The target was the inhibitor of lysozyme (Ivy) from an unclassified Novosphingobium.

Target sequence: MIATRIAVTALTFLASAAALAAPPAKAPPVEAYVGKYPFDKVDGVSFLDHPAVRAAVTRAVSDPKARAWLLDAKGSPFPQVKRENAELVVIGCQQHACDRRNWAIYFNPASNRTRVCYSATGAQSRWYNGRGGSRVLAGSCPS

Starting minibinder sequence: MDRFRRFLSELERAESDREMERVYERYLRRVRASRGGDGFSEADLAPIFRYFLRQLRRRLRAAA

The predicted pose of the binder on its target:
Amino acid sequence: MIATRIAVTALTFLASAAALAAPPAKAPPVEAYVGKYPFDKVDGVSFLDHPAVRAAVTRAVSDPKARAWLLDAKGSPFPQVKRENAELVVIGCQQHACDRRNWAIYFNPASNRTRVCYSATGAQSRWYNGRGGSRVLAGSCPS
Amino acid sequence: MDRFRRFLSELERAESDREMERVYERYLRRVRASRGGDGFSEADLAPIFRYFLRQLRRRLRAAA
């Protein structure tokens, strides 16, 4: 005696979004810094400590002295982060030497690439194009 | 936050060369009185001021 049960069960799969909150250690979108000072923290992270910004500066700045100085935040940023075209612009200088040691970062959040200007003397500045090259111009970075 | 942040905010808001010069001179007097008060020397303030003045002049030309 074979009892065949044919049950047509409409299975409704509700995919539960179990992970609605990101871990608190994750960095915000870099656009969140626009209108804030570069030393202000968003979700505990400043612009210069942002992992995407640090990675981009590391790739763009081939001179190890300039790279180490920029990443160690020896300078003091001073304007609010501004959007200029597709780039976020941050500018700073070294306290007690702002006319000599200064820098600018032009970070593109769509590509995670950056142009960087660094001056150790104020008489000349080196502009890193973010694609492995650089050039020297007269004068300081735009500060 | 601090006096330096207020100074920066005033430079950002300035709408004329004269207003920006007044902001700069006021803060410069404070730095002189406090021997470098907020971690910046008098010599540091000139390039900071020139940056903001240049940005203001760009905005004024773009608005013309």
């Amino acid at each position: 005696m074979i009892a065949t049960r044919i049950a047509v069960t409409a299975l409704t799969f509700l995919a539960s979004a179990a992970a609605l909150a990101a871990p608190p250690a994750k960095a915000p979108p870099v656009e969140a810094y626009v209108g804030k000072y570069p030393f202000d923290k968003v979700d505990g992270v400043s612009f210069l400590d942002h992992p995407a910004v640090r990675a981009a500066v590391t790739r763009a700045v081939s001179d190890p002295k300039a790279r180490a100085w920029l990443l160690d935040a020896k300078g003091s940023p001073f304007p609010q982060v501004k959007r200029e075209n597709a780039e976020l612009v941050v500018i700073g200088c070294q306290q007690h030497a702002c006319d000599r040691r200064n820098w600018a970062i032009y970070f593109n959040p769509a590509s995670n690439r950056t142009r960087v200007c660094y001056s150790a003397t104020g008489a000349q500045s080196r502009w890193y194009n973010g694609r492995g090259g650089s050039r020297v111009l007269a004068g300081s970075c735009p500060s | 936050m601090d006096r330096f942040r207020r100074f920066l905010s005033e430079l950002e808001r300035a709408e004329s060369d004269r207003e920006m010069e007044r902001v700069y001179e006021r803060y410069l007097r404070r730095v002189r009185a406090s021997r470098g008060g907020d971690g910046f020397s008098e010599a540091d303030l000139a390039p900071i001021f020139r940056y903001f003045l240049r940005q203001l002049r760009r905005r004024l030309r773009a608005a013309a």

All structures and binding effects described here were predicted by computation, and none was measured.

In the first variant, M1F left the binder's predicted hold on the target about the same. Neither methionine nor phenylalanine at the binder's N-terminus made a lasting contact with the target, so the aromatic ring apparently had nothing to add. The starting design remained the current lead.

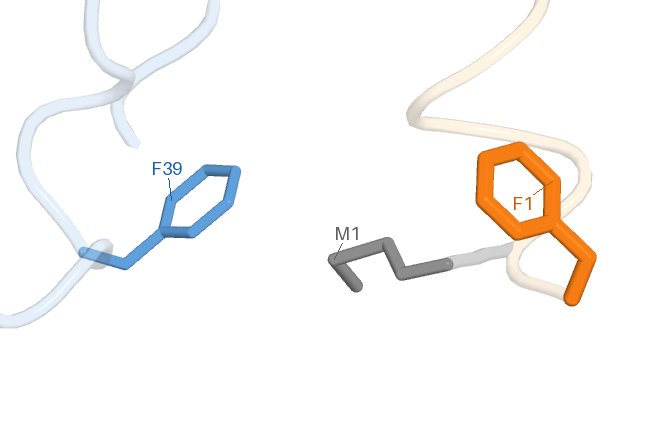
Binder mutation M1F with target F39, showing the old side chain in gray, the new one in orange and the target residue in blue. Only one of the repeated predictions is pictured each time, with dashes for its possible hydrogen bonds; the description keeps to bonds found in a majority of the models.

Introducing L8E+Y51F+F52L sharply lowered the binder's predicted affinity. In the current lead, binder L8 in helix 1 lay against target Y37 and F78. In helix 3, binder Y51 and F52 both covered target F78 and P79, with Y51 also reaching target I91, P142 and S143. The variant could not be placed reliably on the target. A charge at position 8 and a smaller side chain at 52 could each have disrupted this hydrophobic cluster, but their effects were not separated, and the variant was dropped.

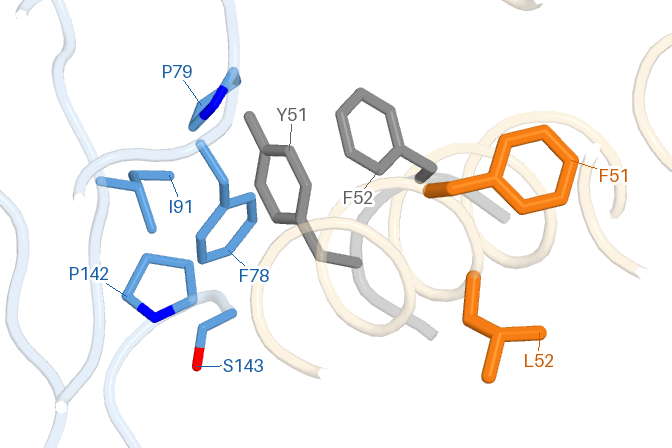
Y51F and F52L laid onto the earlier design's pose, with target F78, P79, I91, P142 and S143.

P47F amounted to a large improvement in predicted binding. The proline, in binder helix 3, had touched only target C98 and D99. Phenylalanine kept those contacts and extended to target F78, C93 and N102. The larger ring probably filled space between the target's loops that proline had left open, and removing proline may also have steadied the helix. This variant became the current lead.

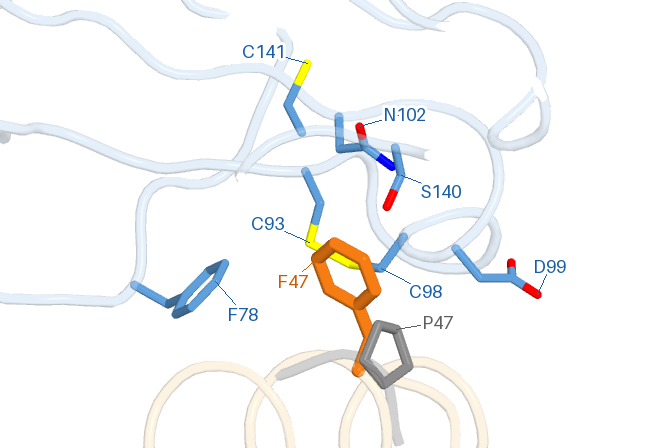
P47F among target F78, C93, C98, D99 and N102.

For the D44N variant, the predicted verdict was a severely impaired binder. Binder D44, in helix 3, had hydrogen-bonded to the backbone of target H96, A97 and C98. Asparagine lost the bond to H96 and the packing against target Q95, while binder F47 lost contact with target C93. A carboxylate can accept hydrogen bonds from backbone NH groups through both oxygens, which plausibly suited this loop better than a neutral amide did. D44 was retained.

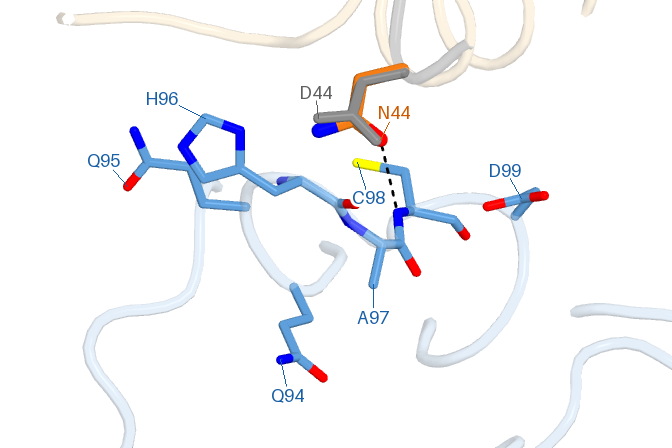
D44N beside the target segment from Q94 to D99.

R54K rendered the modelled binder neither more nor less sticky toward the target. The arginine in binder helix 3 had only grazed target P142 and S143, whereas lysine rested against S143 and hydrogen-bonded to its backbone. A bond at the very end of the target chain may have been too exposed or mobile to matter. The mutation was not carried forward.

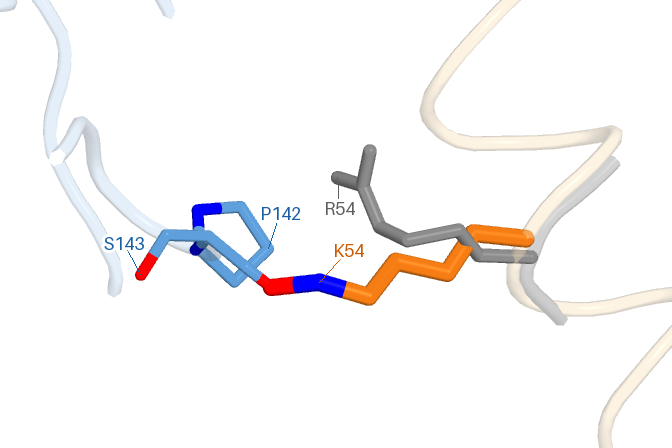
R54K near target P142 and S143.

Introducing Y51H into the binder roughly preserved its computed affinity. Tyrosine had spanned target F78, P79, I91 and P142, while the smaller, more polar histidine touched only F78. This suggested that a ring against F78 was sufficient here and that the outlying contacts contributed little. The current lead kept Y51.

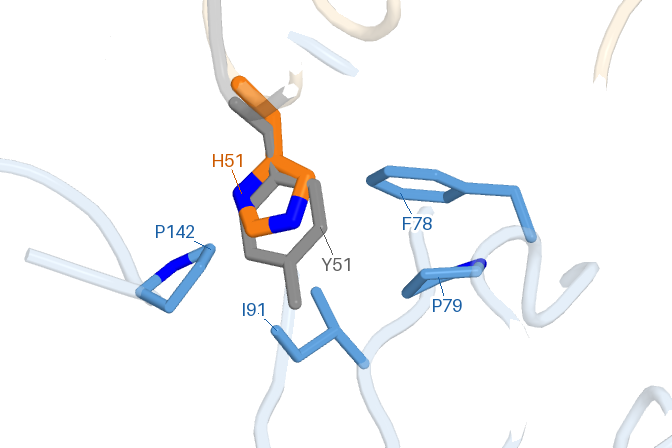
Y51H with target F78, P79, I91 and P142.

R58T came out as a neutral change in predicted binding. The arginine, late in binder helix 3, had made only marginal contact with target S143, and threonine made none that persisted. The long, positive side chain therefore appeared dispensable, and the current lead was unchanged.

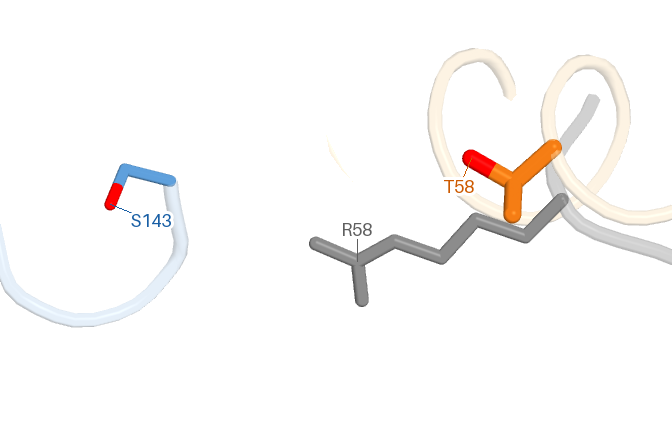
R58T with target S143.

The F47V+Y51F+Q55V variant was predicted to be a much poorer binder. Valine at binder position 47 reached only target C98 and D99, giving up F78, C93 and N102. Binder F51 kept the tyrosine's contacts except target P142, and binder V55 lost a glancing contact with target E84. Position 47 was the likeliest cause, since valine reproduced the limited reach of the original proline, although it was not tested alone. None of these mutations was kept.

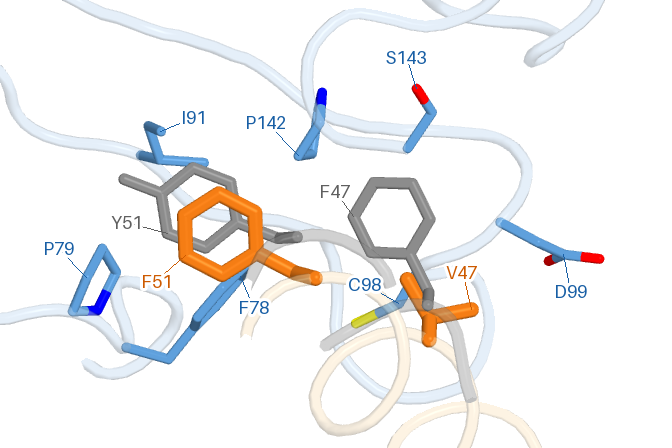
F47V and Y51F with target F78, P79, I91, C98, D99 and P142.

In the next variant, R5Y+L8W+D44M made the binder far less sticky in the prediction. Binder R5 had formed a salt bridge with target D40 and leaned on target Y37, binder L8 had fitted against target Y37 and F78, and binder D44 had held the target backbone from H96 to C98. No dependable bound arrangement emerged, so new contacts could not be assigned. Loss of the salt bridge, crowding by tryptophan and loss of the carboxylate were all plausible contributors. The variant was discarded.

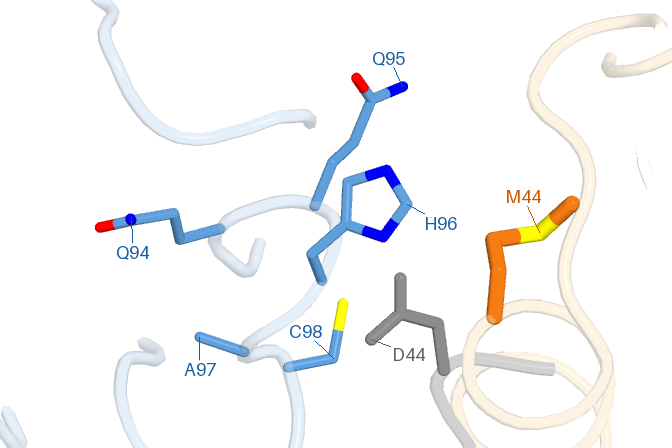
D44M laid onto the earlier design's pose, with target Q94 through C98.

With F40Y introduced, the binder's expected affinity stayed about level. F40, in the binder loop before helix 3, sat against target S76, Q95 and C98. Tyrosine preserved this packing and added a hydrogen bond to S76. That bond may merely have repaid the cost of taking the hydroxyl out of water. F40 stayed in the current lead.

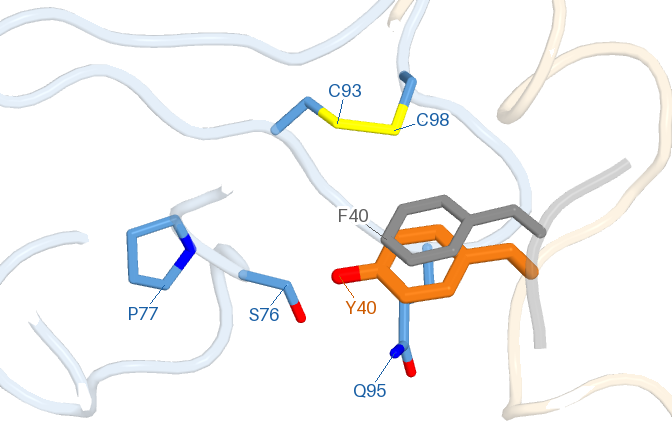
F40Y with target S76, Q95 and C98.

D44Q was a major setback for predicted binding. Where the binder's aspartate had engaged the backbone of target H96, A97 and C98, the glutamine variant yielded no trustworthy model of the complex. Glutamine is both neutral and longer, and together with D44N the result suggested that this target loop favored a short, negatively charged acceptor. The mutation was rejected.

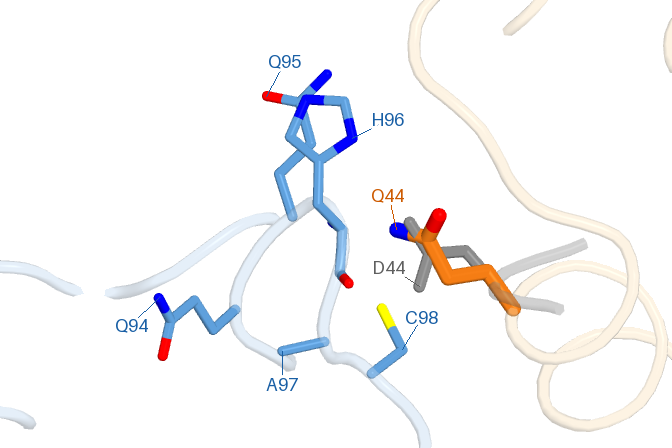
D44Q with target Q94, Q95, H96, A97 and C98.

For S9D+E12A+F47M, the computed verdict was an equivalent binder. In helix 1, binder S9 had only brushed target Y37, whereas aspartate packed against it and hydrogen-bonded to it through both backbone and side chain. Alanine removed binder E12's salt bridge with target K82 and its packing and hydrogen bond with target Q80. Binder M47 still reached target F78, C93 and C98 but not D99 or N102, and binder D44 slipped away from target Q95. Gains and losses may have cancelled, so no single mutation could be called neutral. The current lead stood.

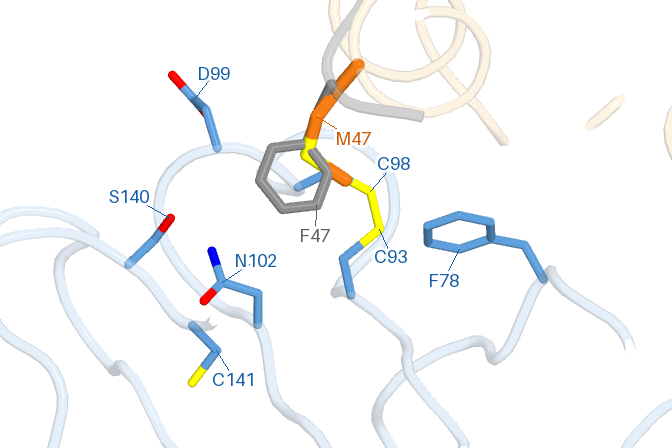
F47M among target F78, C93, C98, D99 and N102.

Together, S9E+D17E+G39A rendered the modelled binder stickier toward the target. Binder E9 lay against target Y37 and made a backbone hydrogen bond to it. Position 17, in binder helix 2, had no stable target contact with either side chain. In the binder loop, A39 kept glycine's backbone hydrogen bond to target H96, D38 gained one to the same residue, and F40 lost contact with target C98. Closer contact with Y37 or a less flexible loop could have explained the gain, but neither was isolated. All three mutations entered the current lead.

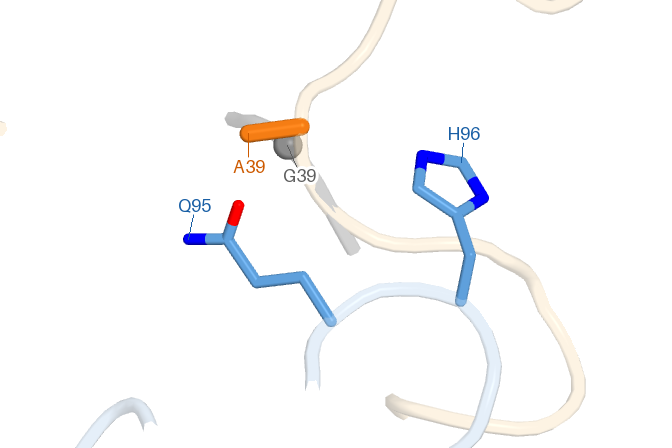
G39A beside target Q95 and H96.

Introducing F4I+E12N+D38Y lowered the binder's predicted affinity. Isoleucine lost the faint contact between binder F4 and target F78. Binder N12 could still hydrogen-bond to target Q80, but lacked glutamate's packing, its bond to the Q80 backbone and its salt bridge with target K82. Binder Y38 lost the backbone bond to target H96. New contacts from binder R5, A39 and F40 to target F39, Q95 and C98, respectively, evidently did not compensate. The decline could not be assigned to one mutation, and the variant was set aside.

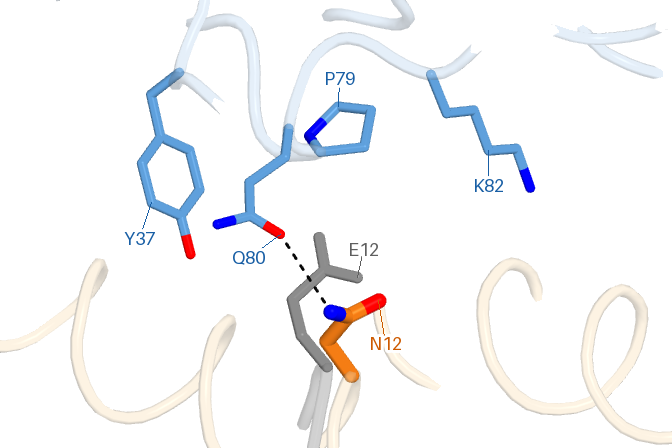
E12N with target Y37, P79, Q80 and K82.

E9D represented an improvement in computed binding. Both acidic residues at binder position 9 made the backbone hydrogen bond to target Y37, but aspartate exchanged glutamate's packing for a side-chain hydrogen bond to that tyrosine. Because the charge was unchanged, the shorter side chain probably positioned the carboxylate more favorably. This variant became the current lead.

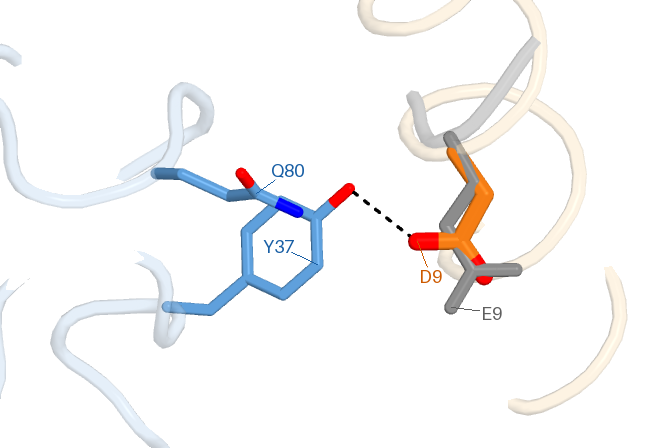
E9D with target Y37 and Q80.

When D44N was made in this current lead, the predicted verdict was an impaired binder. This time asparagine retained all of the aspartate's contacts along target Q95 to C98. Binder F40 lost its packing against target S76 and Q95, while binder A39 gained a backbone hydrogen bond to Q95. The contacts at position 44 did not themselves explain the decline, which may have reflected weaker hydrogen bonds from a neutral amide or the shift at F40. The mutation was not adopted.

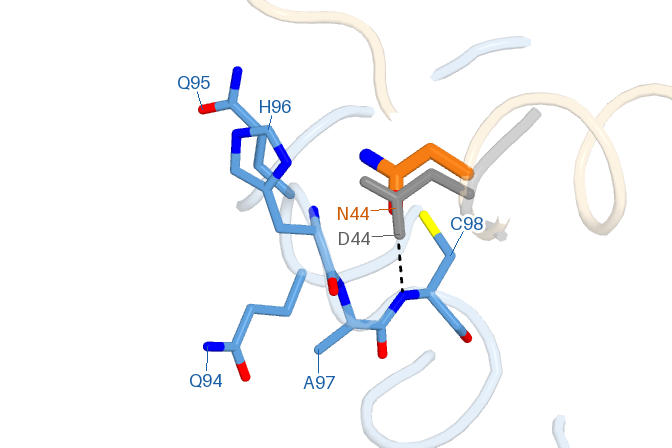
D44N alongside target Q95, H96, A97 and C98.

The best design overall carried S9D+D17E+G39A+P47F relative to the start and was predicted to bind far better, with a confidently modelled interface.

Final sequence: MDRFRRFLDELERAESEREMERVYERYLRRVRASRGGDAFSEADLAFIFRYFLRQLRRRLRAAA

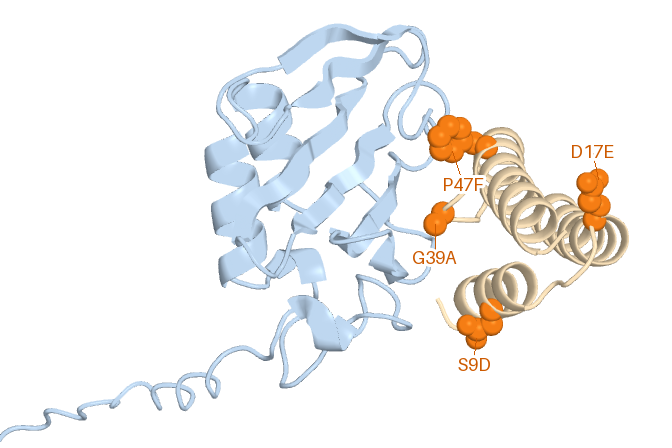
The whole final complex, with the target in pale blue, the binder in pale orange and the side chains that differ from the start as orange spheres.

Overall, the predictions favored a binder that surrounded target F78 with hydrophobic side chains, here L8, F47, I48, Y51 and F52. The clearest gain came from a large nonpolar residue at binder position 47 that reached target F78 and C93 as well as C98. Phenylalanine did so, methionine did so within a neutral combination, and proline and valine fell short. The clearest polar requirement was aspartate at binder position 44, facing the target backbone from H96 to C98.

On binder helix 1, the predictions preferred aspartate to glutamate at position 9, opposite target Y37. They were also consistent with keeping binder R5 and E12 paired with target D40 and K82, although neither was mutated alone. The binder loop supplied backbone hydrogen bonds to target H96 from positions 38 and 39, and either phenylalanine or tyrosine served at 40. Single mutations at binder positions 1, 51, 54 and 58 made little difference. The predictions argued against neutralizing binder D44 or placing a small side chain at 47 and, on the evidence of combined mutations only, against a charged or oversized residue at 8 or a smaller one at 52.